Substitutions in a minibinder against a DUF4358 domain-containing protein

The target is a DUF4358 domain-containing protein from Candidatus Faecivivens: MKKTWLAALTAALLLTSCSGNTTKDVDIDALAEQIVQTVAFDDTLEAIDDSMIPMLYDIDGYTDAVLYKGSGATAEEVALFKMESVSDAETACEGAKAHIQSQIDAYESYMPDEVSRLEDAVVRQDGTYVSIVVSADSDAAQKLLDDSF

The starting binder is: QEEEEEEEDEEKAKRLFEEFKRIAKEILKKAKENEDRLDEEELKEMFKAMEELKRFYLKKLPGDPEYKKKVFELHRKILQAFNKMMKRLKKR

Modelled complex:
């Protein structure tokens, strides 16, 4: 088999793989519940009313959001945002990284173990979605998000 | 002198925390007393004031980890209380 013929097939498959640009509607409420139920957390997380989210995060312009936060001493959280565009999600992801850094700064002097947890936090963009998962098992959170996006 | 500065910082941290606690509890008390009359925007504004209060006192605390911890612990309880009030308001 000549490399040129295989390269043409690979290029065609890559174009088909770009179908990831199709708008996939992810149910972020269901996904957040799944994360809370299946990823390890040391705290008990509670669903926070979506009206409270704007005061907790400097992330604007989402069309949907969901938040779970711990009621204990940990920095654990699950926050998912759906943006109107990939460009808006890029900005929101930078806001999410700034949020994590702000949490690190706040915990640094009194709970060094929480700083380690926050440094392991999963912050990622998947198309128009932005995810923040601060948990006891970042590898499990990452894998679950990989399977969902 | 270093021990004297550390004791003054601890006493300053305690005073700042007690001030934060008094004001935060007053905001929460007003929210609870008016829960049936507040609309969503009013409750959000009261919680926004709570968030600003937390940020203000965390910035002013000397580097005393004990009183920083107390601020975070009280704030988490207040966040839970506001969350419950918001959920009840939306069911009305």
């Amino acid at each position: 088999m000549k490399k040129t013929w295989l390269a043409a097939l690979t290029a065609a498959l890559l174009l088909t793989s770009c179908s990831g640009n199709t708008t996939k509607d992810v149910d972020i409420d269901a996904l957040a519940e799944q994360i809370v139920q299946t990823v390890a957390f040391d705290d008990t997380l509670e669903a926070i009313d979506d009206s409270m989210i704007p005061m907790l995060y400097d992330i604007d312009g989402y069309t949907d959001a969901v938040l779970y936060k711990g009621s204990g001493a940990t920095a654990e959280e699950v926050a998912l945002f759906k943006m109107e565009s990939v460009s808006d999600a890029e900005t929101a992801c930078e806001g999410a990284k700034a949020h994590i850094q702000s949490q690190i700064d706040a915990y640094e002097s009194y709970m060094p173990d929480e700083v380690s947890r926050l440094e392991d936090a999963v912050v990622r963009q998947d198309g128009t979605y932005v995810s923040i998962v601060v948990s006891a098992d970042s590898d499990a959170a990452q894998k679950l998000l990989d399977d969902s996006f | 002198q270093e021990e004297e500065e550390e004791e003054e910082d601890e006493e300053k941290a305690k005073r700042l925390f007690e001030e934060f606690k008094r004001i935060a509890k007053e905001i929460l008390k007003k929210a609870k007393e008016n829960e049936d009359r507040l609309d969503e925007e009013e409750l959000k504004e009261m919680f926004k004031a709570m968030e600003e209060l937390k940020r203000f006192y965390l910035k002013k605390l000397p580097g005393d980890p004990e009183y920083k911890k107390k601020v975070f612990e009280l704030h988490r309880k207040i966040l839970q209380a506001f969350n419950k009030m918001m959920k009840r308001l939306k069911k009305r």

All structures and effects on binding described here are computed predictions, not measurements.

When K90I is introduced into the starting binder, predicted binding is weakened. Binder K90, on helix 3, forms salt bridges with target D49 and D50 and a hydrogen bond with target S51. Isoleucine can do neither, which probably explains why the variant has no reliable placement on the target. The starting design remains the current lead.

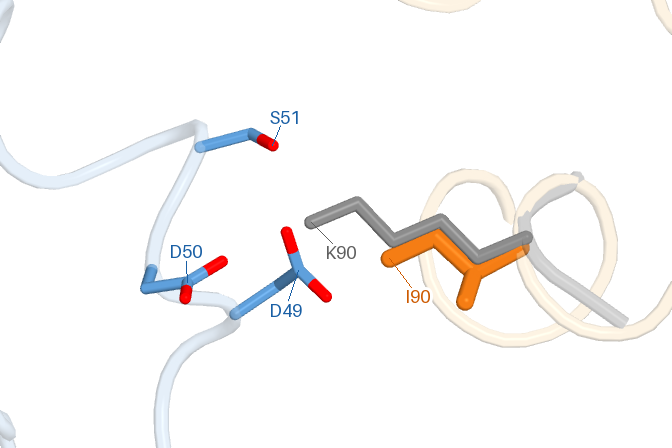
K90I is overlaid on the earlier pose by target D49, D50 and S51, with the old side chain gray, the new one orange and target residues blue. The close-ups each come from a single predicted structure, whose polar contacts are dashed; the text follows the consensus of the predictions, so the two can differ.

With F82M/K90P included, the binder is expected to fall far short of the current lead. Binder F82, also on helix 3, only grazes target M52 beforehand, and the variant's pose is uncertain. Proline removes the lysine's salt bridges and tends to disrupt helices, but its effect cannot be separated from the methionine's.

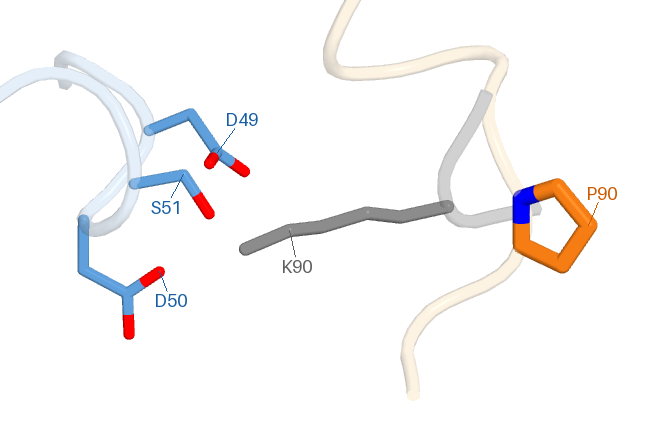
K90P is overlaid on the earlier pose by target D49, D50 and S51.

When R76S/N83I is introduced, the modelled complex is much weaker. On binder helix 3, R76 lies against target S71 and G72, while N83 hydrogen-bonds to the target backbone at A47 and D49. Serine lacks arginine's reach and isoleucine's side chain cannot hydrogen-bond, so either could explain why no convincing complex emerges.

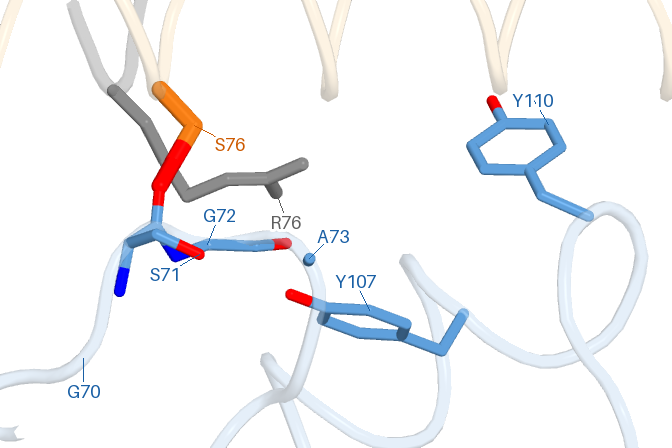
R76S is shown with target G70, S71, G72 and A73.

For F82L alone, the predicted verdict is a badly impaired binder. It has no dependable pose, a loss that the phenylalanine's marginal contact with target M52 does not explain.

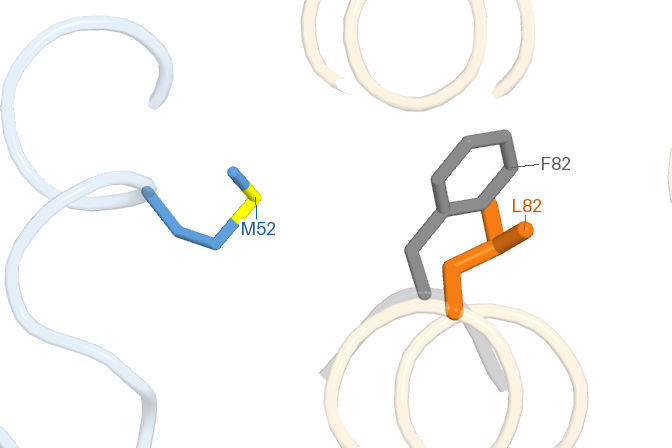
F82L is shown with target M52.

K44L/E73R/L79E improves predicted binding and becomes the current lead. On binder helix 2, K44 rests on target M55, whereas L44 sits against target S51 and M52. On helix 3, E79 keeps the leucine's contact with target K69 and adds a salt bridge, while position 73 has no consistent partner before or after. Binder R76 and Q80 also gain polar interactions with target E46. An acid beside a lysine and a leucine beside a methionine both make chemical sense, but no single substitution can take the credit.

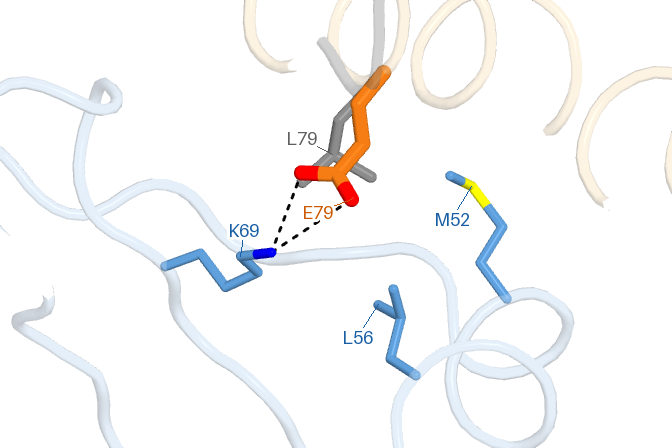
L79E is shown with target M52, L56 and K69.

Against the current lead, F47E/F72W is computed to be far worse. Binder F47, on helix 2, covers target M52, M55 and L56, and binder F72, on helix 3, meets target A106 and Y110. The variant cannot be placed with confidence. A charge on the hydrophobic patch is a likely cost, and the larger tryptophan may also fit poorly.

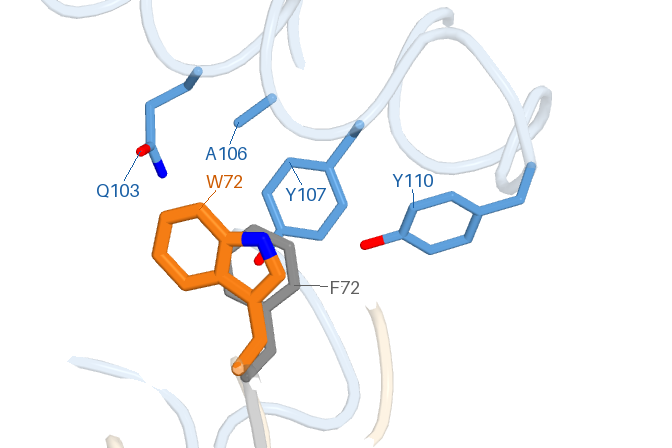
F72W is overlaid on the earlier pose by target Q103, A106, Y107 and Y110.

When Q80R is introduced into the current lead, predicted binding is essentially unchanged. This helix 3 position trades a hydrogen bond with target E46 for a salt bridge to it. Either polar partner seems adequate, and Q80 stays.

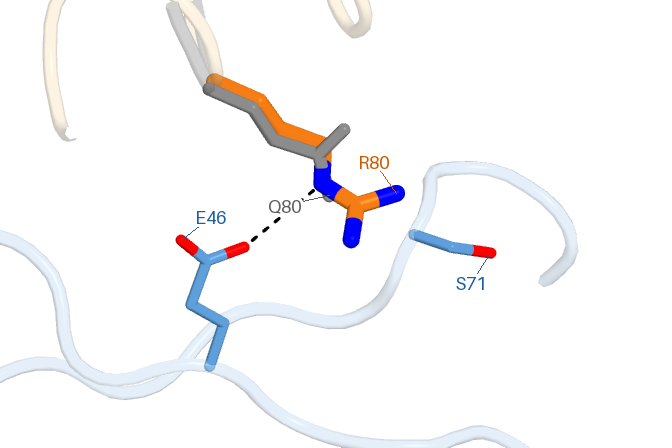
Q80R is shown with target E46 and S71.

As long as it carries E79Y, the binder is predicted to underperform the current lead by a wide margin. Tyrosine cannot keep the salt bridge to target K69, and no trustworthy pose remains. Since the starting design docks with a neutral leucine here, the ring's bulk may matter as well as the lost charge.

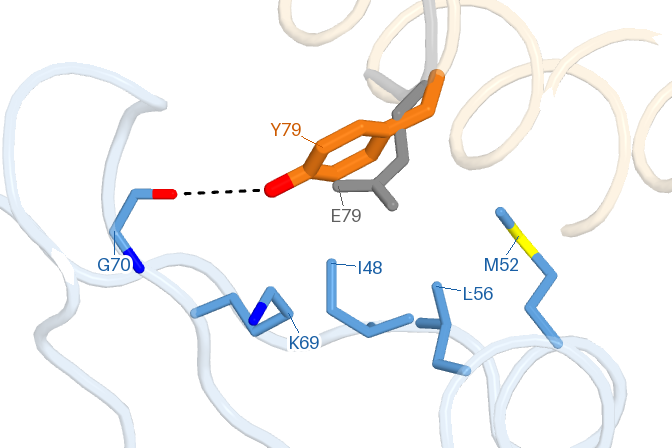
E79Y is shown with target I48, M52, L56, K69 and G70.

When F47I is introduced, the predicted complex is much weaker. Isoleucine still touches target M52 and M55 but loses the phenylalanine's contact with L56. Hydrophobicity alone appears insufficient, with the ring's reach needed to span the patch.

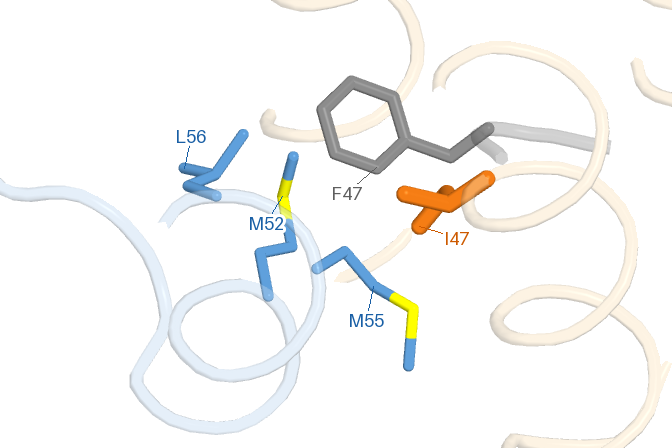
F47I is shown with target M52, M55 and L56.

The computed verdict on F82L/N83S is an improved binder, and both substitutions carry forward. Binder S83 keeps the asparagine's contact with target I48 and its hydrogen bond to the D49 backbone, but gives up target E46, A47 and M52. Binder L82 only skims target M52, as F82 does. Nearby, binder R76 shifts from target E46 toward target K69, and binder Q80 moves its hydrogen bond from E46 to the A47 backbone. Since F82L alone hurts the starting design, the smaller serine may let the helix settle in a way that suits leucine, although the contacts show no obvious gain.

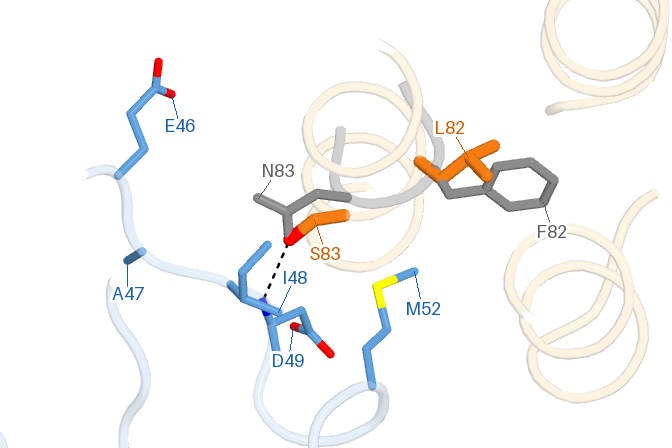
F82L/N83S is shown with target E46, A47, I48, D49 and M52.

F47I/K68V/S83Y sharply weakens predicted binding and leaves the pose unresolved. F47I is already costly alone. Valine also cannot make the hydrogen bond from binder K68, on helix 3, to target S109, and tyrosine may be too large for the serine's place by target I48 and D49. Their separate contributions are unknown.

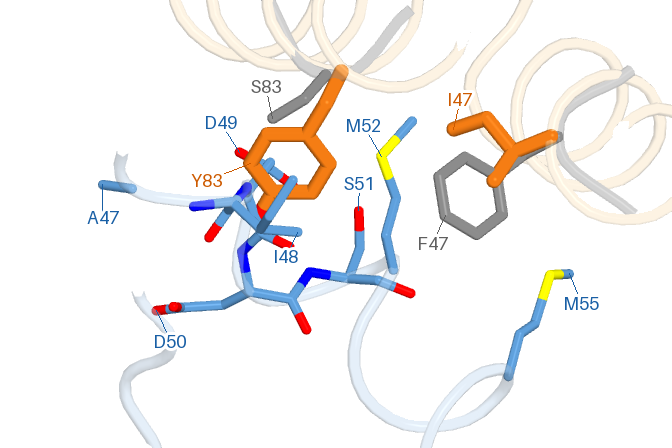
F47I/S83Y is overlaid on the earlier pose by target I48, D49, M52 and M55.

Compared with the current lead, the reversion L82F is predicted to be far worse. The ring makes fuller contact with target M52, but binder M86 loses its own contact there. The hydrogen bond from binder Q80 to target A47 also goes, as does the salt bridge from binder K84 to target E46. With serine at 83, the larger residue apparently gains its contact at its neighbours' expense.

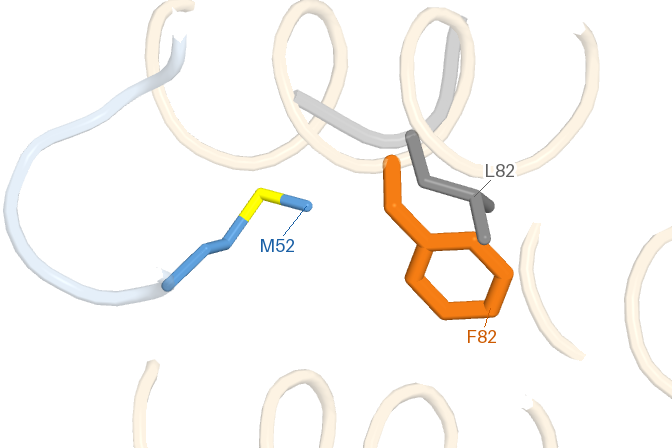
L82F is shown with target M52.

When K69M/S83N is introduced into the current lead, modelled binding is greatly weakened. The binder's own position 69, on helix 3, touches target Y110 and M111 as either lysine or methionine. Binder N83 regains target M52 and the A47 backbone, while binder R73 and Q80 lose contact with target A73 and E46, respectively. K69M could contribute, but leucine at 82 again fares poorly beside asparagine at 83, suggesting that these positions are coupled.

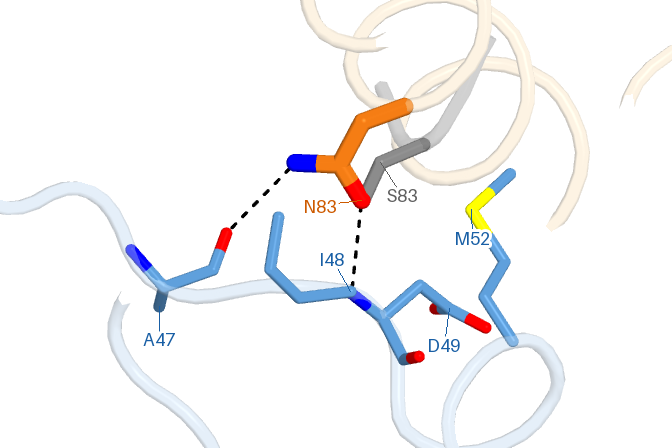
S83N is shown with target A47, I48, D49 and M52.

With E51R/R76V/E79G included, the binder is expected to trail the current lead badly. Binder E51, on helix 2, hardly reaches target L56, but binder R76 lies along target residues 69 to 72 and hydrogen-bonds to their backbone, and E79 pairs with target K69. Valine and glycine cannot supply those polar interactions, and glycine may loosen the helix. Any of these changes could underlie the lack of a clear pose.

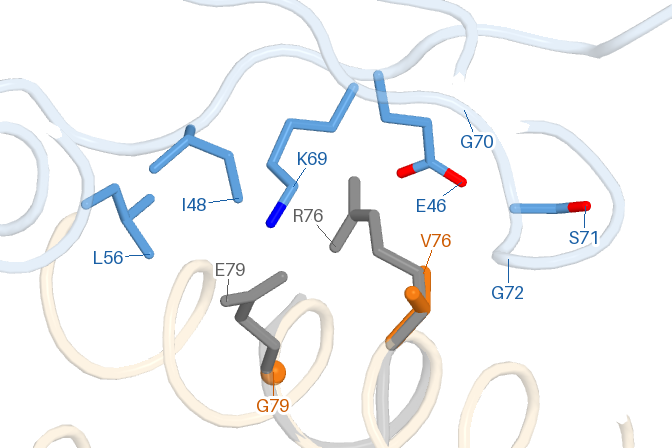
R76V/E79G is overlaid on the earlier pose by target E46, K69, G70, S71 and G72.

When L44F/K68Y/K90S is introduced, the computed complex is far weaker, and its geometry is uncertain. Phenylalanine may crowd target S51, M52 and M55, where binder L44 sits, and tyrosine adds bulk beside target Y110. Serine at 90 cannot form the salt bridge to target D49. That fits the K90I result, though this trial does not isolate it.

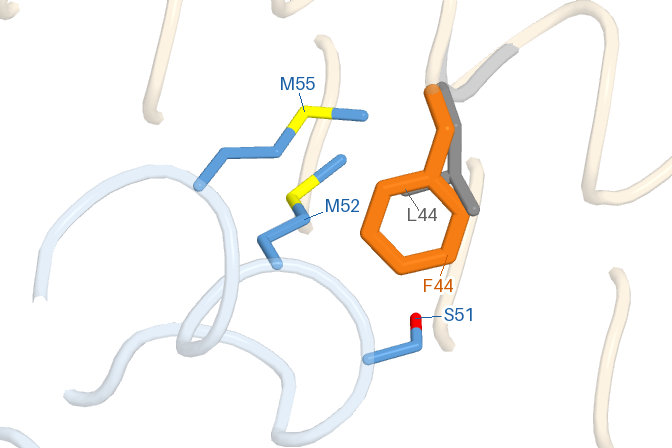
L44F is overlaid on the earlier pose by target S51, M52 and M55.

K68G improves predicted binding and joins the current lead. Glycine gives up the lysine's hydrogen bond to target S109 and nearly all its contact with target Y110. In exchange, Y110 hydrogen-bonds with the binder backbone at L58, on helix 2, and L61, in the following loop, and rests against L61. Removing the side chain plausibly lets the tyrosine nestle into the binder, outweighing glycine's usual cost in a helix.

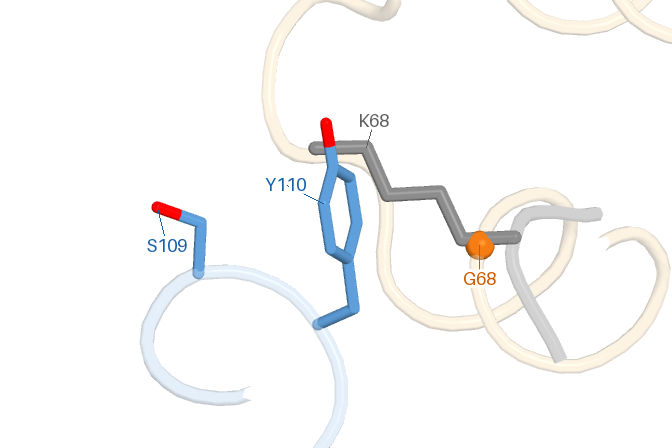
K68G is shown with target S109 and Y110.

Set against the current lead, K48R is predicted to be about equivalent. Both side chains lie on target M55 from binder helix 2, probably through their similar aliphatic stems, and K48 is retained.

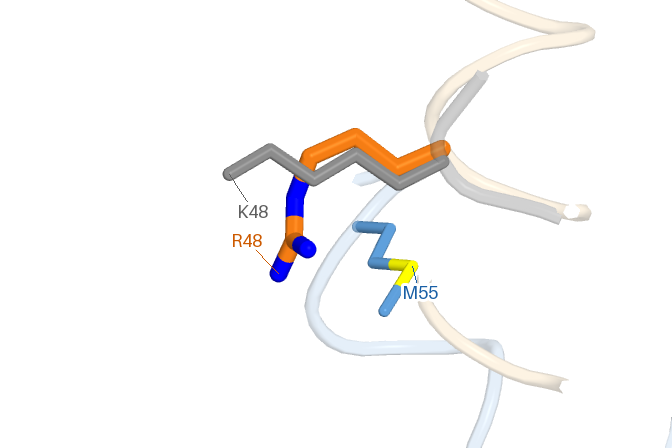
K48R is shown with target M55.

The best design overall carries K44L/K68G/E73R/L79E/F82L/N83S, has a confidently modelled interface and is predicted to bind far better than the start. Its sequence is: QEEEEEEEDEEKAKRLFEEFKRIAKEILKKAKENEDRLDEEELLEMFKAMEELKRFYLKKLPGDPEYGKKVFRLHRKIEQALSKMMKRLKKR

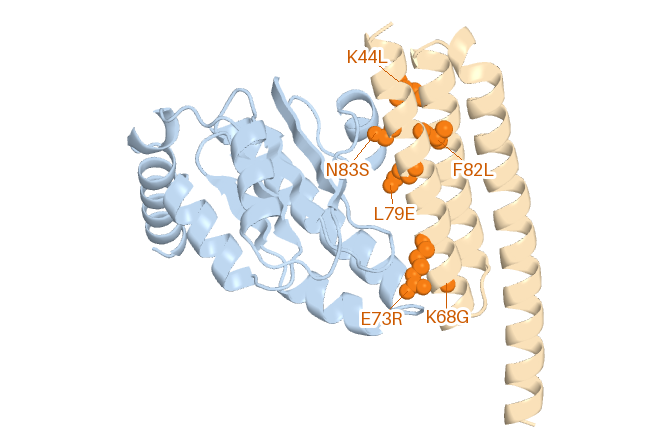
The whole final complex is shown with the target pale blue, the binder pale orange and side chains that differ from the start as orange spheres.

For this target, the predictions favor hydrophobic side chains on binder helix 2: phenylalanine at 47 to span target M52, M55 and L56, accompanied in the best design by leucine at 44. Around target Y110 they favor making room, with glycine at binder 68, the binder backbone at 58 and 61 available for hydrogen bonds, and binder F72 alongside, although F72 is never varied alone.

Along binder helix 3, the favored design has arginine at 76 against the backbone of target K69 and G70, glutamate at 79 for the target K69 side chain, a hydrogen-bond donor at 80 near target E46, and lysine at 90 for target D49 and S51. Binder L82 and S83 are best treated as a pair. The predictions argue against a shorter or charged residue at binder 47, a bulky aromatic at 79, removing the positive charge at 90, and changing 82 or 83 without regard to the other.